The target is a MEDS domain-containing protein from Methanospirillum.

Target sequence: MTGQFITIPKNGFSIFIGSRDFLTGILANIGERFRSGSLLYIHNTAELPYQESLSTVHHRIEFRQERNIIDIIAMLETNPSRFVIIEYSPDWFIHNDEYIGPFGFVCRERSRRRQEVLLIAKYVDSCISELETMADKVVYVQDILTSSERCIPLMGKKTGQQPLFC

Starting binder sequence: MRKVKRVKNVILVIPFKDREEMERIARAFKAAIEAFNREYGQRYEVIVDPEDRTIILRDAGPPPKTEAARALRERFRRAILDLLAKLLIA

The two are predicted to dock like this:
Amino acid sequence: MTGQFITIPKNGFSIFIGSRDFLTGILANIGERFRSGSLLYIHNTAELPYQESLSTVHHRIEFRQERNIIDIIAMLETNPSRFVIIEYSPDWFIHNDEYIGPFGFVCRERSRRRQEVLLIAKYVDSCISELETMADKVVYVQDILTSSERCIPLMGKKTGQQPLFC
Amino acid sequence: MRKVKRVKNVILVIPFKDREEMERIARAFKAAIEAFNREYGQRYEVIVDPEDRTIILRDAGPPPKTEAARALRERFRRAILDLLAKLLIA
Repeated sequence: MTGQFITIPKNGFSIFIGSRDFLTGILANIGERFRSGSLLYIHNTAELPYQESLSTVHHRIEFRQERNIIDIIAMLETNPSRFVIIEYSPDWFIHNDEYIGPFGFVCRERSRRRQEVLLIAKYVDSCISELETMADKVVYVQDILTSSERCIPLMGKKTGQQPLFC
Repeated sequence: MRKVKRVKNVILVIPFKDREEMERIARAFKAAIEAFNREYGQRYEVIVDPEDRTIILRDAGPPPKTEAARALRERFRRAILDLLAKLLIA
């Protein structure tokens, strides 16, 4: 071991799941972490909901709208960007669930080449649950501004569970 | 039989895989929330469950009755989410 470094996971594969407000905050802070080089942003939306959040790095971002998971995997294998943001779309895996594993694997292989991958999602589904097993870091933020009073059961944490509040 | 923890007026629930990361973030949240409470006369609380590795943020104060009070709570929520983002990205 080359000694202990207090390191940010620069070359990791991370999955951040939460509300639009949480993800907006994450993306607004990317420029502090990624100060140079190219940034790739992969999405499957007609509109870029986080474009203003990315304003500090906007000049270095290549935005790619992709419908086809096979094209995404191929792009991830060869694209030289040091930091890739992937805005998860469940549509990528409809009728293509055999590509969940290959997608997670290529994200891990990028992290081994010091090329970070951040997958952002608004909720957990079966695909995200499977990808979590391949990620270096998973954070799930439940943003609850309800009027109702809830009990929160004391349970072991499993990503994808809906918490009970009482 | 396990006791169900009763928590009212929950704002955020954040489970973690890594207990050390949770504890680091909880310390930062406590400091920020104490400062916010002092400046704005609020009673926000951080609840940390190390066995479940979960941080819960709640409002121990009265429900907001005015537009200004609701805006202040919204400002708190956004400030905490921004702090969380900085801690996770840094």

Every structure and outcome here comes from a structure prediction model, and no binding was measured.

## K17L/L84Y

In the binder, loop residue K17 rests against target V138, and L84 in helix 2 against target F22. What follows from K17L/L84Y?

The variant scores about level with the starting binder, which remains the working design. The binder shifts, bringing L17 to target Y140 and Y84 to target V141, while L88 loses its backbone hydrogen bond to target K137. Gains and losses may simply cancel.

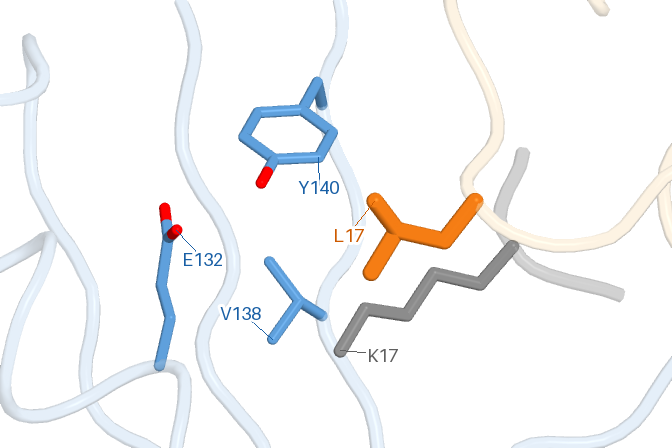
K17L, with the old side chain in gray, the new one in orange and target E132, V138 and Y140 in blue. Here and below, any dashes link polar atoms that lie close in one sampled model; the text goes by what most predictions agree on, which may be fewer bonds.

## K5L

Binder K5 lies in a loop and has no consistent partner on the target. How does the hydrophobic substitution K5L fare?

The modelled interaction gets weaker. L5 only grazes target I152, and binder K8 loses contact with target E149. The leucine probably buries too little surface to be useful.

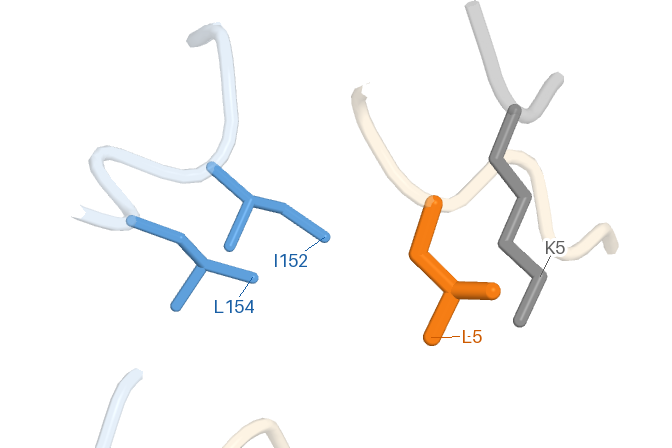
K5L beside target I152 and L154.

## L12T

On the binder's first strand, L12 lies against target D143. What does L12T, a smaller and more polar side chain, do there?

It is predicted to destabilize the complex. T12 forms a hydrogen bond to the backbone of target Q142, and the binder moves. That bond apparently does not make up for the leucine's packing.

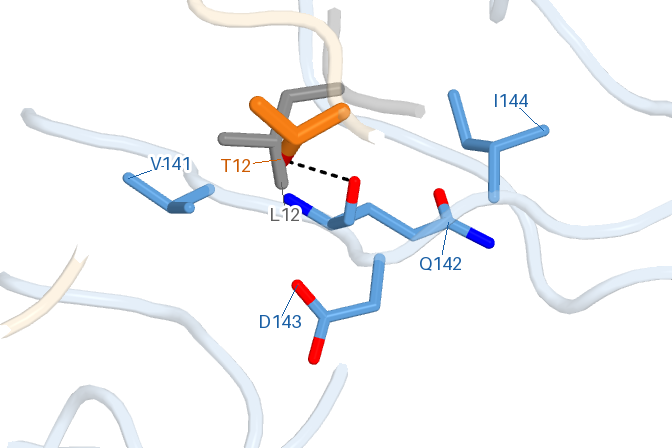
L12T with target V141, Q142, D143 and I144.

## E21Y/L88N

Binder E21, in helix 1, forms a salt bridge with target K137. L88, in helix 2, nestles among target F16, F22, I26 and V139 and makes a backbone hydrogen bond to K137. How does the complex respond to E21Y/L88N?

By the model, this variant is far less likely to bind, and it cannot be placed reliably. A polar asparagine in a hydrophobic pocket is a plausible cause, but the salt bridge disappears too, so the effects cannot be separated.

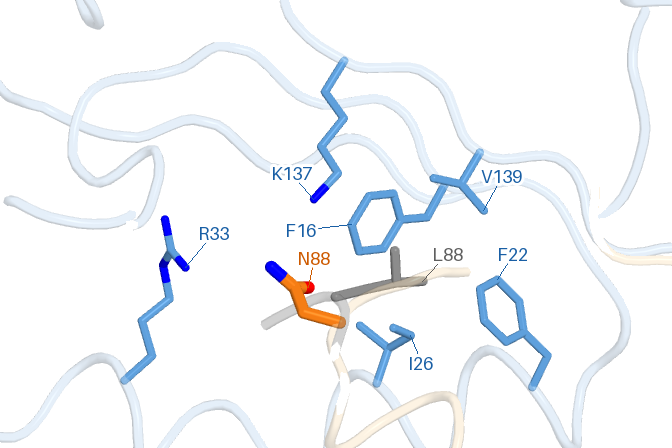
L88N, overlaid on the earlier design's pose, among target F16, F22, I26 and V139.

## R2K/R6G

In the binder's opening loop, R2 has no lasting target contact, while R6 touches target C166. Does R2K/R6G make a difference?

The pair is favored by the calculation and becomes the working design. Neither new residue holds on to the target. Elsewhere, binder R73 gains contact with target L145, while K8 leaves target E149 and L88 loses its bond to target K137. These contacts do not explain the gain, and neither substitution is tested alone.

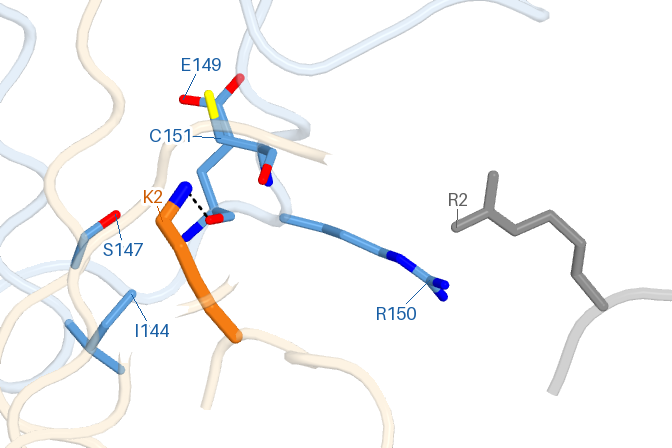
R2K, with the old binder overlaid on the new pose, near target I144, S147, E149, R150 and C151.

## R78F

R78, in the binder's helix 2, pairs its charge with target D21. What happens when R78F puts an aromatic ring there?

The modelled interaction is essentially unchanged, and the working design keeps arginine. F78 leans on target D21 in a shifted pose, suggesting that this particular salt bridge is dispensable.

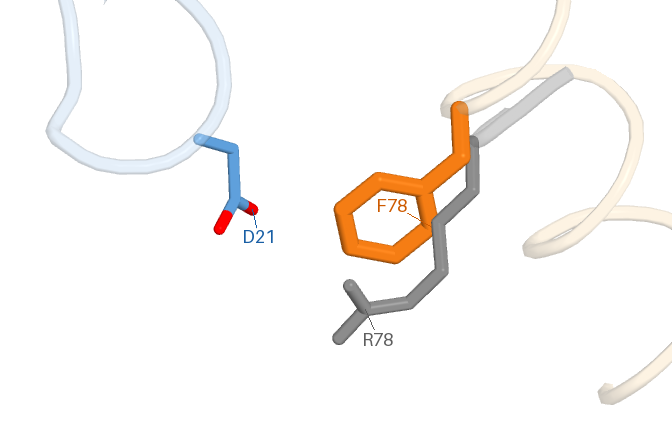
R78F next to target D21.

## I11V/F16R

On the binder's first strand, I11 shares a backbone hydrogen bond with target I144 and touches L145, while binder F16 just brushes target V138 and V139. Where does I11V/F16R lead?

It scores far below the working design. The strand slips by two residues: binder N9 now pairs with target I144, V11 with target Q142, and V13 with target Y140. Binder R16 meets target K137. The new register probably fits less well, though either substitution could cause the slip.

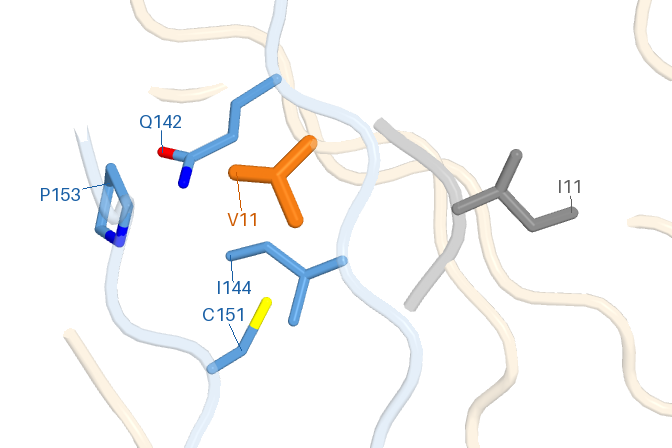
I11V, with the old binder overlaid on the new pose, near target Q142, I144, C151 and P153.

## L81T

From helix 2, binder L81 presses against target D21 and F22. What is the effect of L81T?

The calculation strongly disfavors it and finds no dependable arrangement for the complex. Threonine is shorter, more polar and less suited to a helix, so it likely fails to cover target F22 as leucine does.

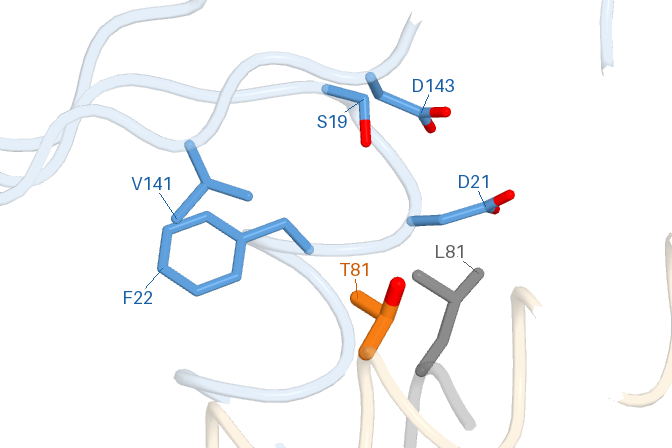
L81T with target S19, D21, F22, V141 and D143.

## A85H

One helical turn along, binder A85 sits against target G25 and I26. How does the larger side chain of A85H affect the fit?

The modelled interaction gets much weaker. H85 touches target F22, G25 and I26 and hydrogen bonds to the F22 backbone, but the binder is displaced and L81 loses target D21 and F22. Glycine lets a neighboring helix come very close, and histidine seems to wedge the two apart.

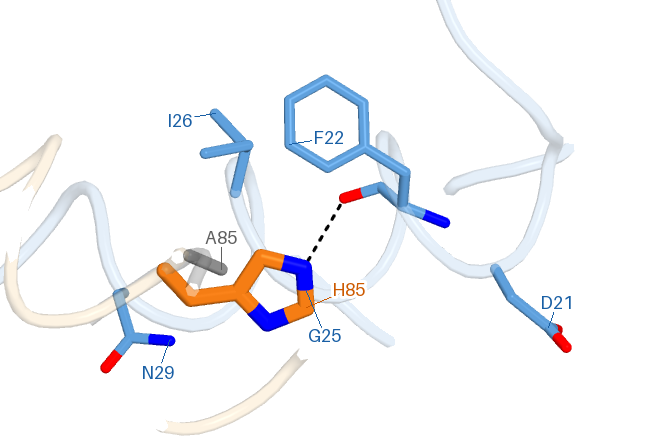
A85H facing target F22, G25, I26 and N29.

## L12K/R77Y

Binder L12 contacts target D143 from the strand, and R77 in helix 2 forms salt bridges with target D21 and D143. What comes of L12K/R77Y?

Binding becomes far less likely, by the model, and no trustworthy pose emerges. Losing the arginine between the acidic residues may be responsible, although L12T suggests that replacing the leucine also has a cost.

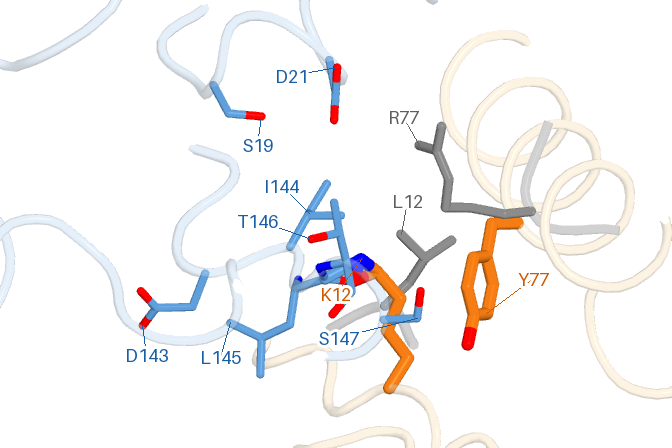
L12K/R77Y near target D21, D143, I144 and L145.

## R73F/D82N

In helix 2, binder R73 lies on target L145, and D82 is at the edge of contact with target N29. How does the calculation treat R73F/D82N?

It predicts a large destabilization. N82 hydrogen bonds to target N29, but F73 hardly reaches L145. The binder settles differently, picking up scattered contacts while I11 loses its backbone bond to target I144 and I14 leaves target V141. Disrupted strand pairing is a likely reason, though it cannot be traced to one substitution.

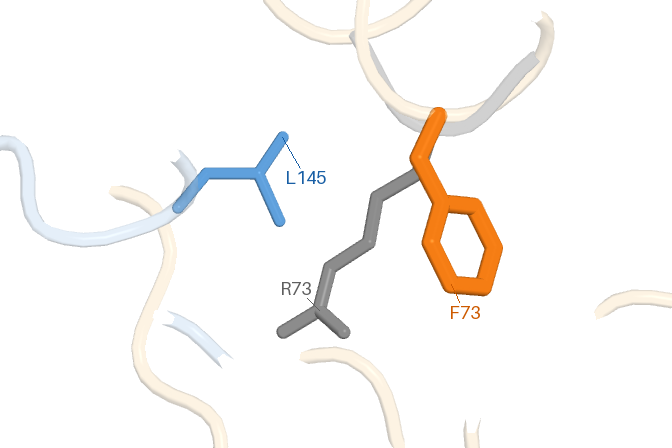
R73F, with the old binder overlaid on the new pose, beside target L145.

## E21D/R77F

Binder E21 makes a salt bridge to target K137, and binder R77 does the same with target D21 and D143. What does E21D/R77F bring?

This variant is heavily disfavored. In an altered pose, the binder's new aspartate still bridges to target K137, whereas F77 merely rests on target D143. That points toward the loss of R77's charge pairing, without isolating it.

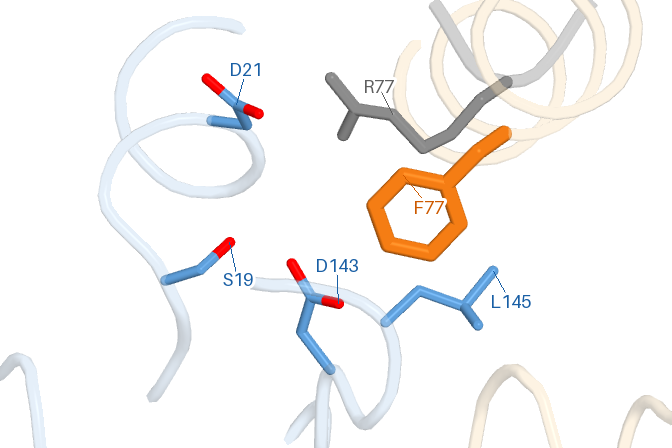
R77F among target S19, D21, D143 and L145.

## P15V

P15, toward the end of the binder's first strand, lies against target Y140. What changes with P15V?

The substitution is predicted to stabilize the complex and joins R2K/R6G in the working design. V15 keeps the Y140 contact, adds a backbone hydrogen bond to it and reaches target M155. Unlike proline, valine has a backbone NH to donate and suits a strand, so extended pairing probably explains the gain. Elsewhere, binder D82 now bonds to target N29, and binder R24 approaches target K137.

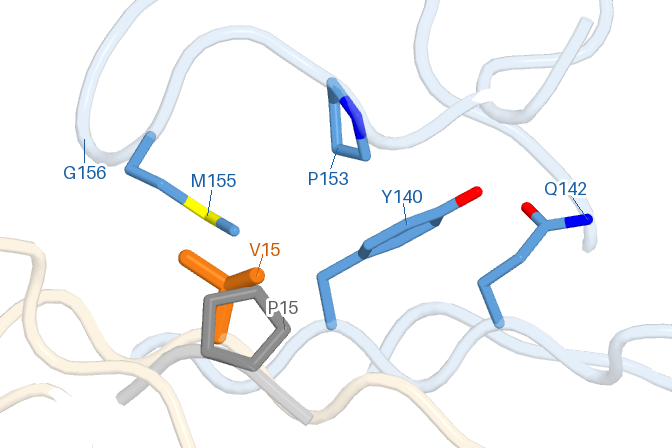
P15V with target Y140, Q142, P153 and M155.

## R24Q

Binder R24, in helix 1, holds its positive charge near that of target K137. Does neutralizing it with R24Q matter?

The variant scores on a par with the working design, so R24 stays. Q24 has no regular target contact. The repulsion may be mild because both long side chains can turn toward water.

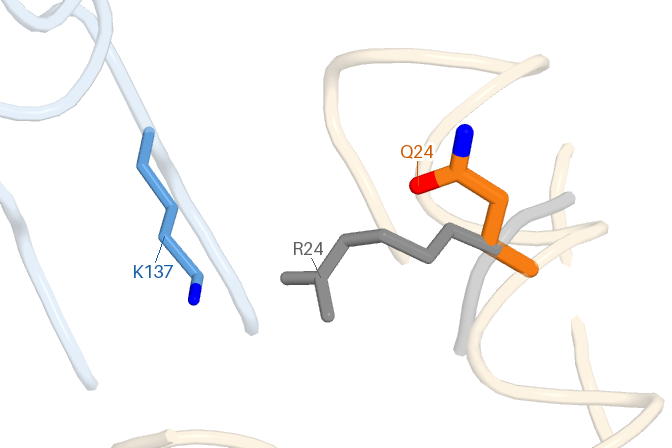
R24Q near target K137.

## K3R/D82T

Binder loop residue K3 skims target I152, and D82 in helix 2 hydrogen bonds to target N29. How does K3R/D82T compare?

By the model, it is about as likely to bind, and it is not carried forward. R3 finds no steady partner, T82 only brushes target N29, and other packing contacts come and go. The bond to N29 appears to be optional.

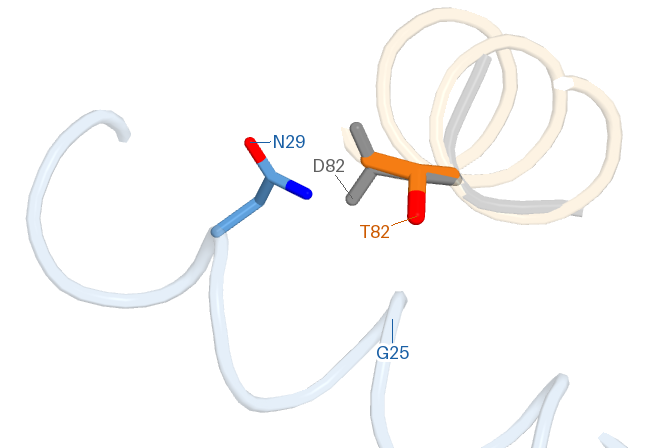
D82T opposite target G25 and N29.

## D82P

Binder D82 therefore still bonds to target N29. What if the substitution is D82P?

The modelled interaction weakens. P82 scarcely touches N29, and binder R77 loses its salt bridges to target D21 and D143. Since the threonine variant gives up the N29 bond at no clear cost, proline's tendency to distort a helix is the likelier explanation.

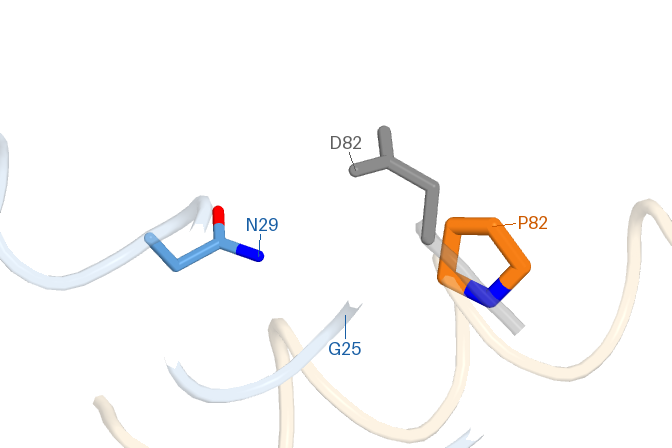
D82P with target G25 and N29.

## V10H/R77E

Binder V10, in the loop before the strand, contacts target I144, while R77 pairs with target D21 and D143. What is the result of V10H/R77E?

It scores below the working design. The binder shifts, H10 makes only glancing contact with target I144 and L164, and E77 lies on target L145 without the salt bridges. Repulsion from the acidic pair is plausible, but V10H may contribute. The variants with aromatic residues at 77 fall further, so charge there is unlikely to be the whole story.

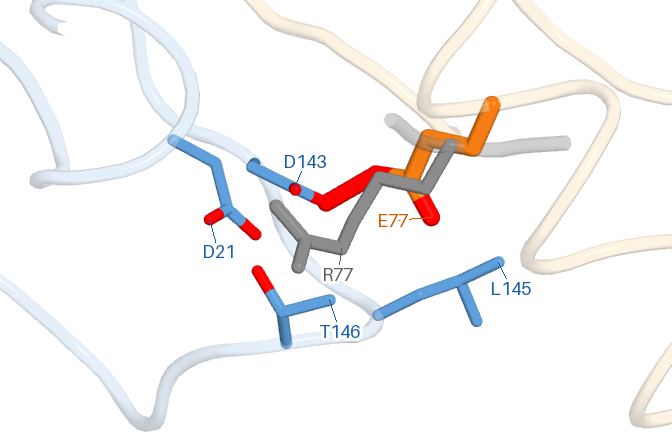
R77E near target D21, D143, L145 and T146.

## What the predictions favor

The best design overall carries R2K/R6G/P15V. It scores far above the starting binder, and its interface is predicted with confidence.

Final binder sequence: MKKVKGVKNVILVIVFKDREEMERIARAFKAAIEAFNREYGQRYEVIVDPEDRTIILRDAGPPPKTEAARALRERFRRAILDLLAKLLIA

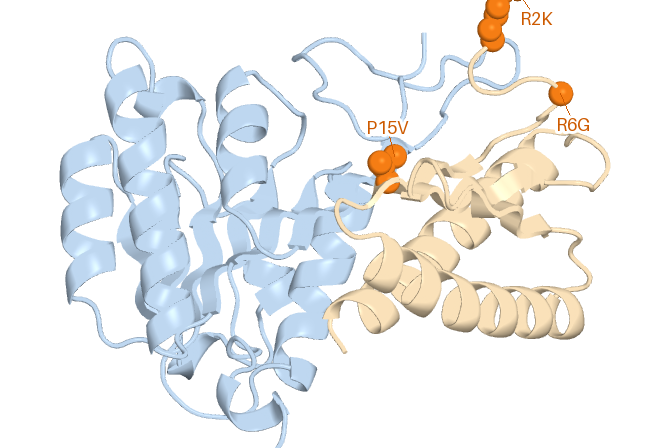
The final complex, with the target in pale blue, the binder in pale orange and the side chains changed by R2K/R6G/P15V as orange spheres.

The predictions favor a binder strand that pairs with the target's strand. Binder I11, V13, V15 and K17 make backbone hydrogen bonds to target I144, Q142, Y140 and V138, respectively. Position 15 does better with a strand-forming valine than with proline, and position 12 better with leucine than with threonine.

They also favor an unbroken helix 2 with a closely fitted hydrophobic face: leucine at 81 against target F22, a small alanine at 85 over target G25 and I26, and probably leucine at 88 in the pocket of target F16, F22, I26 and V139. Arginine at 77 appears to suit target D21 and D143, and an acidic residue at binder position 21 complements target K137, although positions 21, 77 and 88 are tested only in paired substitutions.

The calculation tolerates changes at binder positions 24 and 78, and it prefers K2 with G6 for reasons the contacts leave unclear. Its results argue against polar residues on the hydrophobic face, bulk at 85, proline at 82, and changes that pull the strand out of register, even when they create new contacts.